The target was flagella synthesis protein FlgN from Enterobacteriaceae.

Target sequence: MTRLAEILDQMSAVLNDLKTVMDQEQQHLSMGQINGSQLQWITEQKSSLLATLDYLEQLRRKEPNTANSVDISQRWQEITVENAATTPNEST

Starting minibinder sequence: MSKKERKKYIKKKVKYLKKFVEKNAKDEKQKKELKEILDEAAEAGDEANFLEKFLSKATKWARTNGNEDIVAQLYTAVYKAFFS

In silico complex, binder last:
Amino acid sequence: MTRLAEILDQMSAVLNDLKTVMDQEQQHLSMGQINGSQLQWITEQKSSLLATLDYLEQLRRKEPNTANSVDISQRWQEITVENAATTPNEST
Amino acid sequence: MSKKERKKYIKKKVKYLKKFVEKNAKDEKQKKELKEILDEAAEAGDEANFLEKFLSKATKWARTNGNEDIVAQLYTAVYKAFFS
Repeated sequence: MTRLAEILDQMSAVLNDLKTVMDQEQQHLSMGQINGSQLQWITEQKSSLLATLDYLEQLRRKEPNTANSVDISQRWQEITVENAATTPNEST
Repeated sequence: MSKKERKKYIKKKVKYLKKFVEKNAKDEKQKKELKEILDEAAEAGDEANFLEKFLSKATKWARTNGNEDIVAQLYTAVYKAFFS
């Protein structure tokens, strides 16, 4: 439907912005030239983009004729935690 | 920042993304084609290039097949895989 296509386009735009941020991060890491201010700025950009994606996912779930039986964030977390990756632990 | 280590990381994420596709796509055509897109993007070697390849292929796929919802779901899964 037109609304879902618009949501997908907005998600694509956000992910393209994220790709740009990741390119900047990778460029600095490859040259060994990342400092605390740049790292903080990159983290803030990623957090803002993530929040926008969460909002768009909420919009998707509210659309008629969409599957909303699965919390995608929770489902992904369960798959990754249960299979291989463990959450970093500060237990020393 | 090993090139080999980063490629292994991406392939591990793709393995889990394929499990997501298996559980959430409605038919075998969608499962096969979305897994192929993930595999093709996995050749990228880093997260940014993975996103670029994946987004290009998945957006085109969604428009061609009229399946915007599953691709939007997968976009969220991809984002969570690399940033959560």

All structures and outcomes here were computed, so each verdict rests on a prediction and not on a measured affinity.

The first variant swapped the binder's Ala48 to Lys, Thr76 to Asn and Lys80 to Ile. It was predicted to bind far less well than the starting design, and could not be placed reliably on the target. Ala48, in helix 3, had rested against the target's Met22. In helix 4, Thr76 had hydrogen-bonded to the target's Glu57 and touched Ile72, while Lys80 had formed a salt bridge with Asp54 and lain against Ser73 and Trp76. Isoleucine cannot keep such a charge pair, which may have contributed, though the effects of the swaps could not be separated.

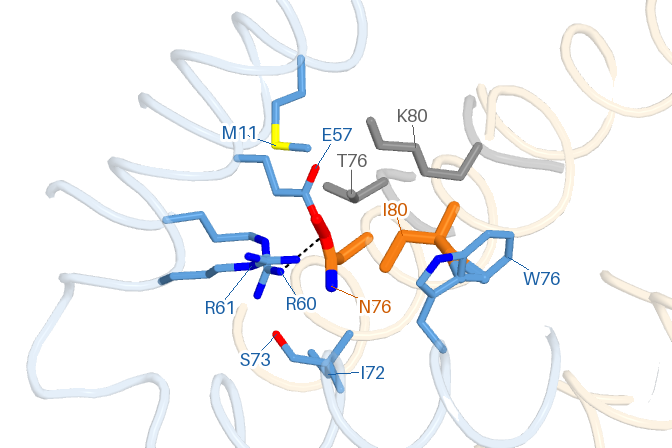
Thr76 to Asn and Lys80 to Ile near the target's Glu57, Ile72, Ser73 and Trp76, with old side chains in gray, new ones in orange and target residues in blue. The close-ups each come from a single predicted structure, whose polar contacts are dashed; the text counts only contacts that most of the models share.

The next variant combined Lys12 to Ile, Glu68 to Val and Tyr79 to Phe, which seemed to hurt predicted binding. Position 12 had no stable contact in either form. Val68 kept the target's Leu4 and Leu8 but lost Ala5. Without its hydroxyl, Phe79 gave up hydrogen bonds to the backbone of the target's Lys46 and Leu50, although it reached Val14 and Leu49. The binder also shifted: its Tyr16 and Leu17 left the target's Trp76, and its Arg63 separated from Asp9. These distant losses may have outweighed the new nonpolar contacts.

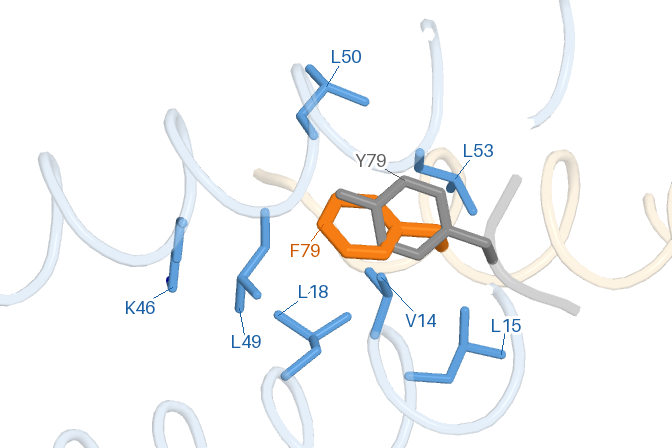
Tyr79 to Phe among the target's Val14, Leu15, Leu18, Lys46, Leu49, Leu50 and Leu53.

Introducing Phe20 to Val, Val71 to Gly and Ala72 to Gly brought a steep decline in expected binding, with no trustworthy model of the complex. The binder's Phe20 had covered the target's Ile72, Val71 had met Leu8, and Ala72 had sat against Met11 and Arg60. Every swap removed nonpolar surface, and adjacent glycines could also have loosened helix 4, since glycine's flexible backbone makes a helix costly to form.

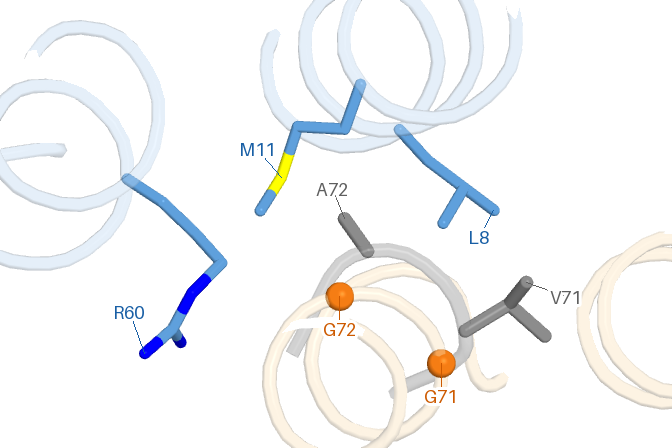
Val71 to Gly and Ala72 to Gly beside the target's Leu8, Met11 and Arg60.

For Met1 to Leu, Leu51 to Phe and Gln73 to Leu, the affinity prediction was a large drop from the starting design. The binding arrangement was too uncertain to interpret. Met1 had made no lasting contact, but Leu51 had fitted against the target's Leu15, Leu18 and Lys19, and Gln73 had lain between Arg60 and Ile72. A rigid ring might have crowded the first site, or a leucine might have suited the partly polar second site poorly.

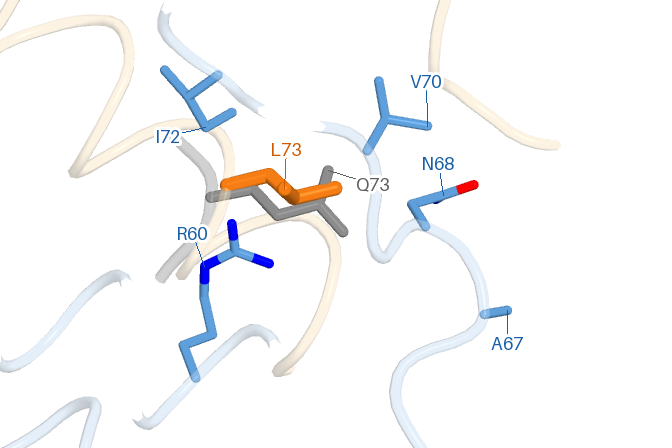
Gln73 to Leu near the target's Arg60, Ala67, Asn68, Val70 and Ile72.

Swapping Arg63 to Phe, Phe83 to Trp and Ser84 to Val compromised predicted affinity. Phe63 touched the target's Ala5 but could not replace the arginine's salt bridge with Asp9. Trp83 retained the target's Leu18 and Met22 while losing Lys46, and position 84 stayed out of steady contact. The binder's Asn24 gained a contact with Arg75, but the larger aromatic surface apparently did not repay what was lost.

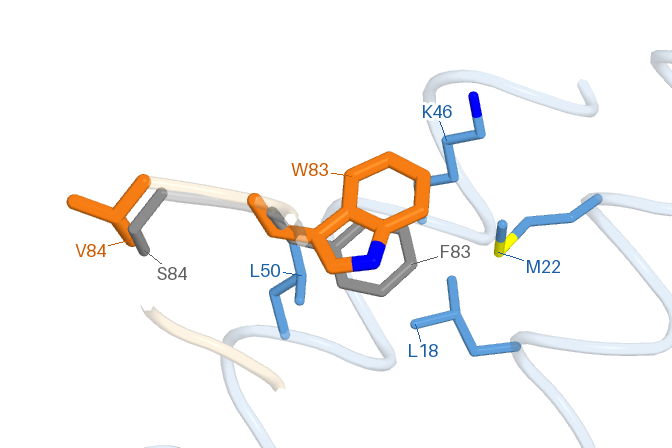
Phe83 to Trp and Ser84 to Val near the target's Leu18, Met22, Lys46 and Leu50.

In terms of predicted binding, Phe20 to Tyr, Lys23 to Val and Leu55 to Phe made the binder far inferior to the starting design, still the best so far. Tyr20 extended from the target's Ile72 to Arg75 and Ile79, while Val23 lost the lysine's faint contact with Arg75. Phe55 kept the target's Leu15 but not Asn16, and the binder's nearby Leu51 lost Lys19. A ring at position 55 may have disturbed the seating of helix 3, but these modest changes did not explain so large a fall.

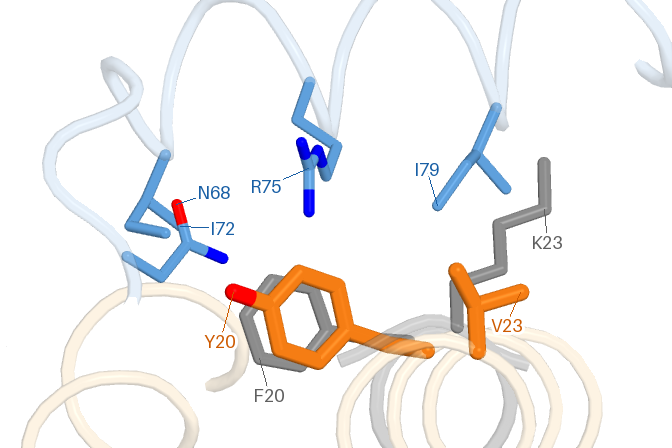
Phe20 to Tyr and Lys23 to Val near the target's Asn68, Ile72, Arg75 and Ile79.

The combination of Lys19 to Asn, Glu68 to Leu and Ala72 to Ile seemed to hurt badly, and the prediction settled on no dependable complex. The binder's Lys19 had reached along the target's Ile79 to hydrogen-bond with Asn83, a long span for asparagine. Glu68 had lain against the target's Leu4, Ala5 and Leu8. Ala72 had sat close to Met11 and Arg60, where a branched isoleucine might not have fitted, although no swap was tested alone.

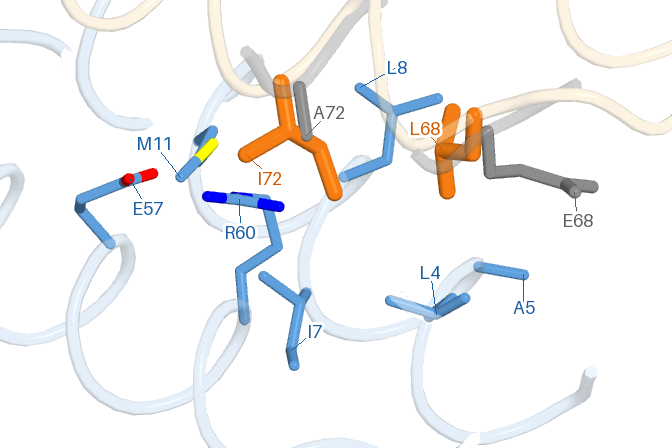
Glu68 to Leu and Ala72 to Ile, laid onto the earlier design's pose, near the target's Leu4, Ala5, Leu8, Met11 and Arg60.

Introducing Lys12 to Glu, Asp46 to Ser and Glu52 to Ser produced no real shift in expected binding. Positions 12 and 46 had no persistent contact before or after, and Ser52 touched the target's Lys19 as the glutamate had. This suggested that these charges mattered little in the starting design. The swaps were not kept.

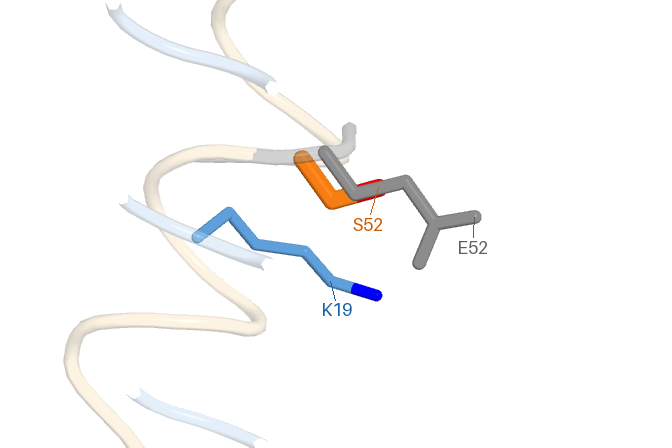
Glu52 to Ser beside the target's Lys19.

For Ala48 to Asn alone, the affinity prediction was a decline from the best design so far. The asparagine kept the contact with the target's Met22 and added a hydrogen bond to Asp23. An extra hydrogen bond is not necessarily a gain, because both partners must first shed water. The amide may also have been too bulky for this spot.

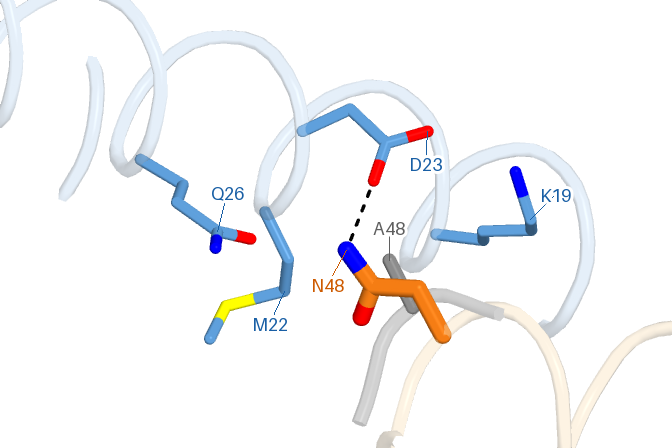
Ala48 to Asn near the target's Lys19, Met22, Asp23 and Gln26.

Swapping Glu47 to Thr, Ala48 to Ser and Tyr75 to Phe boosted predicted affinity. Thr47 kept the contact with the target's Met22. Ser48 left Met22 to lie against the target's Lys19 and hydrogen-bond with both it and Asp23, offering a polar group on a smaller side chain than asparagine's. Phe75 retained the target's Leu8, Met11, Ser12 and Leu15, a mostly nonpolar patch that plausibly had little use for a hydroxyl. The binder's Ala77 also met the target's Trp76. No single swap could be credited, and all three were carried forward in the new best design so far.

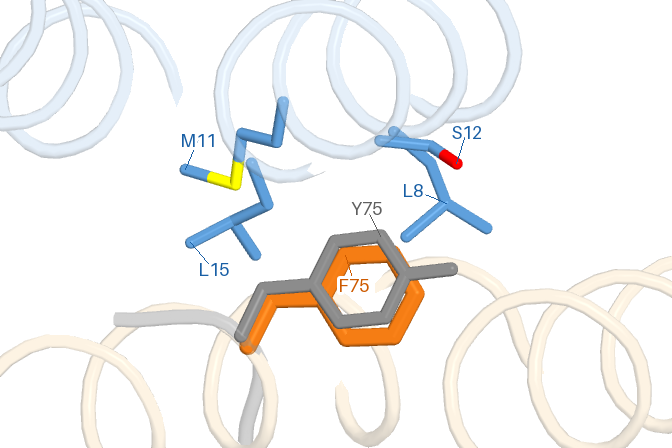
Tyr75 to Phe against the target's Leu8, Met11, Ser12 and Leu15.

On that background, Tyr79 to Leu presumably made the binder inferior, going by the prediction. The tyrosine had by then taken up a different position, touching the target's Leu53 and hydrogen-bonding to the side chain and backbone of Asp54. Leucine instead nestled among Leu15, Leu18, Leu50 and Leu53, while the binder's Ala77 lost the target's Trp76. The chemistry looked well matched, but filling this patch may have altered how the rest of helix 4 sat.

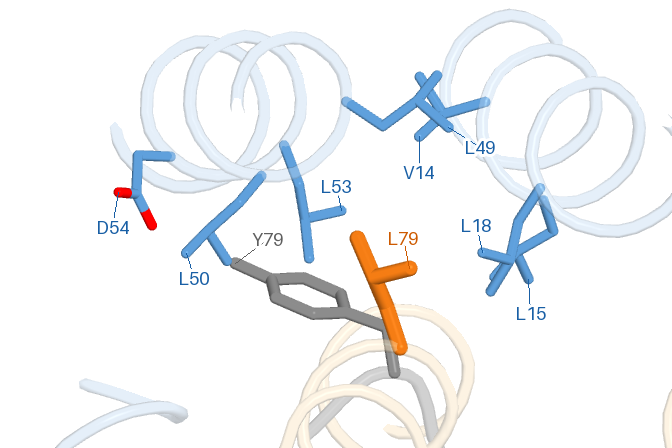
Tyr79 to Leu among the target's Leu15, Leu18, Leu50, Leu53 and Asp54.

The Leu55 to Tyr swap seemed to hurt computed binding. In the best design so far, Leu55 touched only the target's Leu15. Tyrosine kept that contact and also lay against Asn16 and hydrogen-bonded to it, but Ala77 again lost the target's Trp76. Taken with the earlier variant containing Phe55, this suggested that an aromatic ring fitted here less well than leucine.

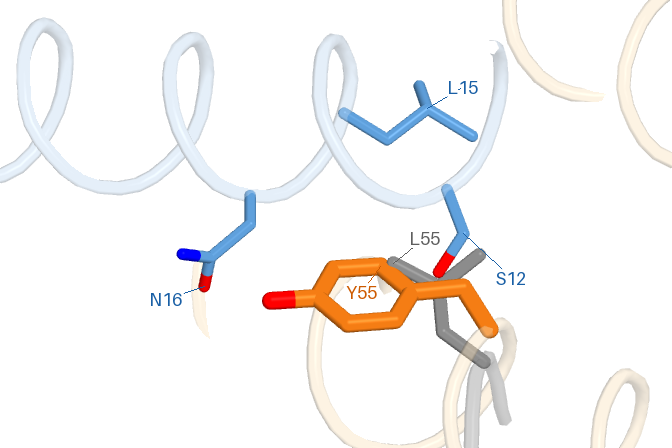
Leu55 to Tyr beside the target's Ser12, Leu15 and Asn16.

Introducing Asp69 to Glu left expected binding about where it was, and the aspartate was retained. The longer acid preserved the salt bridge with the target's Arg60 and exchanged a loop contact with Thr66 for one with Asn68. Elsewhere, Ser48 no longer lay against the target's Lys19, nor Ala77 against Trp76, so losing the latter contact did not by itself imply a decline. Either acid apparently served the charge pair.

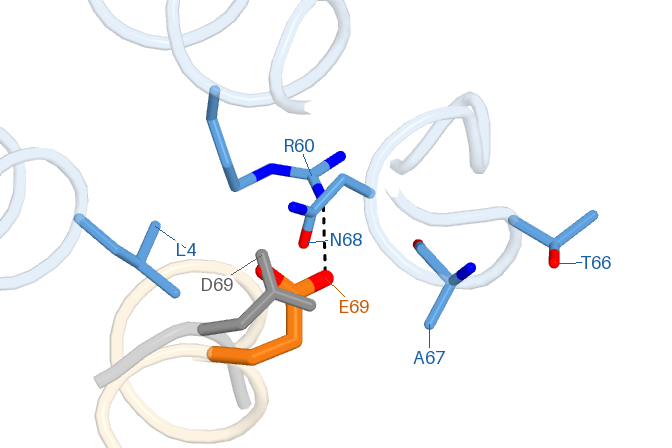
Asp69 to Glu near the target's Arg60, Thr66, Ala67 and Asn68.

For Lys23 to Arg, the affinity prediction showed no clear departure from the best design so far, which kept its lysine. That residue, in helix 1, was now touching the target's Ile79 and forming a salt bridge with Glu82. Arginine kept the bridge but lost Ile79, while the binder's Tyr16 gained Thr80. With the charge conserved, these small changes may have balanced out.

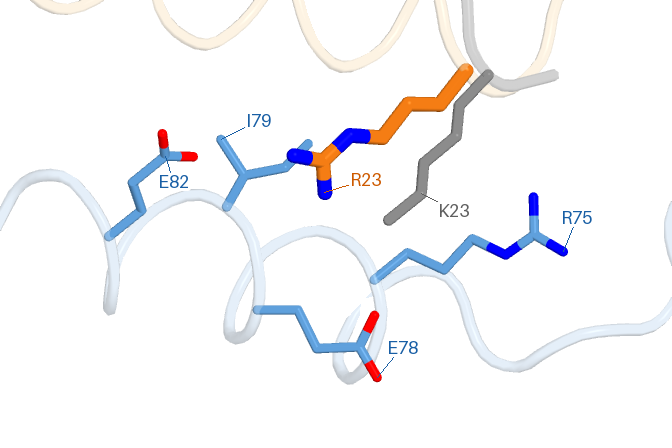
Lys23 to Arg near the target's Arg75, Glu78, Ile79 and Glu82.

The Lys13 to Tyr swap spared predicted affinity without raising it, and was not adopted. The lysine had only grazed the target's Trp76, whereas the tyrosine rested against it. The binder's Ala77 lost its own contact with that tryptophan, so the swap may simply have traded one partner for another.

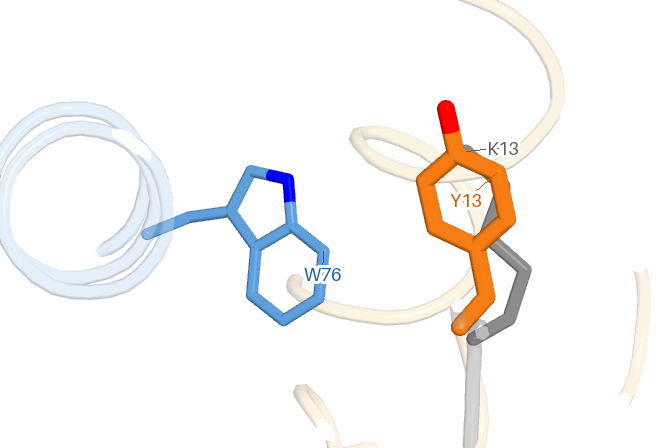
Lys13 to Tyr beside the target's Trp76.

In terms of predicted binding, Tyr79 to Ala made the binder superior to the best design so far, and it was carried forward. Alanine gave up the hydrogen bonds to the target's Asp54 and only brushed Leu15, Leu50 and Leu53. Elsewhere, the binder's Lys12 gained a salt bridge with Glu90 and Asn24 met Arg75, while Ser48 and Glu52 lost packing against the target's Lys19, and Thr76 against Glu57. Since leucine had removed the same hydrogen bonds and fared worse, small size was the likelier advantage, perhaps letting the helices settle more comfortably. The local contacts alone did not explain the gain.

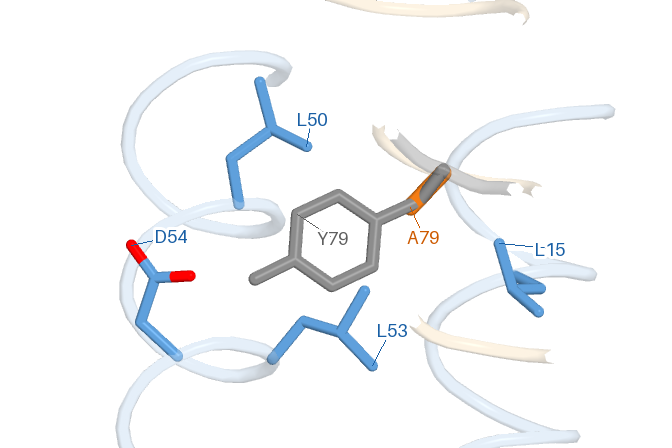
Tyr79 to Ala near the target's Leu15, Leu50, Leu53 and Asp54.

The Val71 to Phe swap, made on the Ala79 design, seemed to hurt predicted binding severely. Valine had sat firmly against the target's Leu8, but the larger ring scarcely reached it. In helix 3, Leu51 and Phe54 gained the target's Leu15, and Glu52 regained Lys19. On the other side, Asn24 lost the target's Arg75, Ala77 lost Trp76, and Lys80 no longer lay against Ser73. The ring probably did not fit the valine's space and disturbed the wider interface.

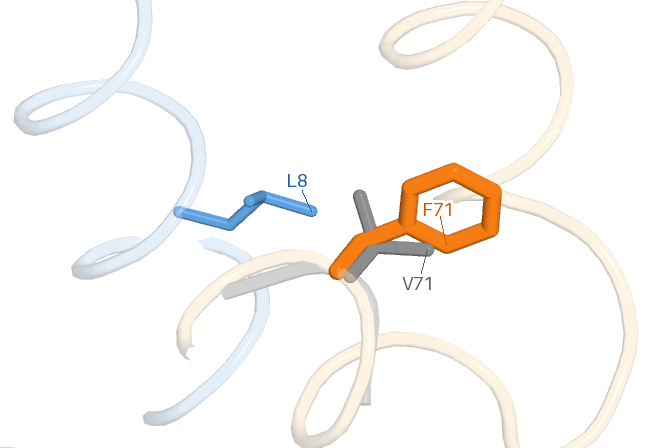
Val71 to Phe beside the target's Leu8.

The best design overall therefore carried Glu47 to Thr, Ala48 to Ser, Tyr75 to Phe and Tyr79 to Ala. Its interface was modelled with confidence, and it was predicted to bind far better than the starting design.

Final sequence: MSKKERKKYIKKKVKYLKKFVEKNAKDEKQKKELKEILDEAAEAGDTSNFLEKFLSKATKWARTNGNEDIVAQLFTAVAKAFFS

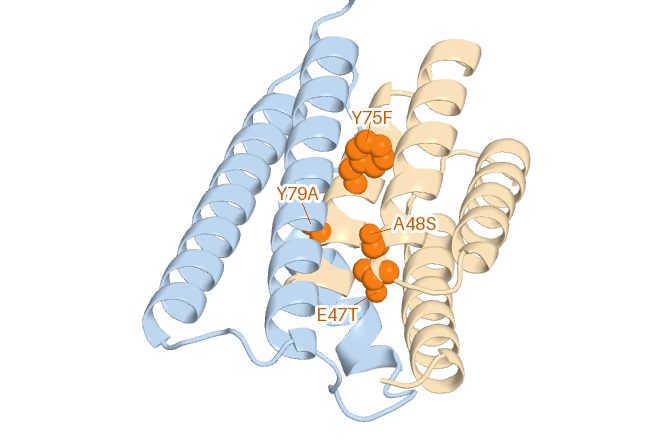
The whole final complex, with the target in pale blue, the binder in pale orange and the side chains that differ from the start as orange spheres.

For this target, the predictions favored a close nonpolar fit along helix 4: compact Val71 and Ala72 against the target's Leu8 and Met11, Phe75 over the patch from Leu8 to Leu15, and Phe83 against Leu18, Met22 and Leu50. Position 79 did best as a small alanine. Helix 3 contributed leucines at 51 and 55, with Thr47 against the target's Met22 and a small, polar Ser48 beside Lys19 and Asp23. Helix 1 supplied Tyr16, Leu17 and Phe20 to cover the target's Trp76, with Phe20 also reaching Ile72 and Ile79. Complementary charges surrounded these patches, pairing the binder's Arg63 with Asp9, an acid at 69 with Arg60, Lys80 with Asp54 and Lys12 with Glu90. Many of these positions were changed only in groups or not at all, so their individual importance remained an inference.

The clearest things to avoid, according to the predictions, were asparagine at 48, tyrosine at 55, phenylalanine at 71 and leucine at 79. Grouped swaps also argued against glycines in helix 4 and against replacing salt-bridging residues with nonpolar ones. Added bulk or an extra hydrogen bond was no guarantee of better predicted binding, which seemed to depend more on side chains that let the whole interface sit well together.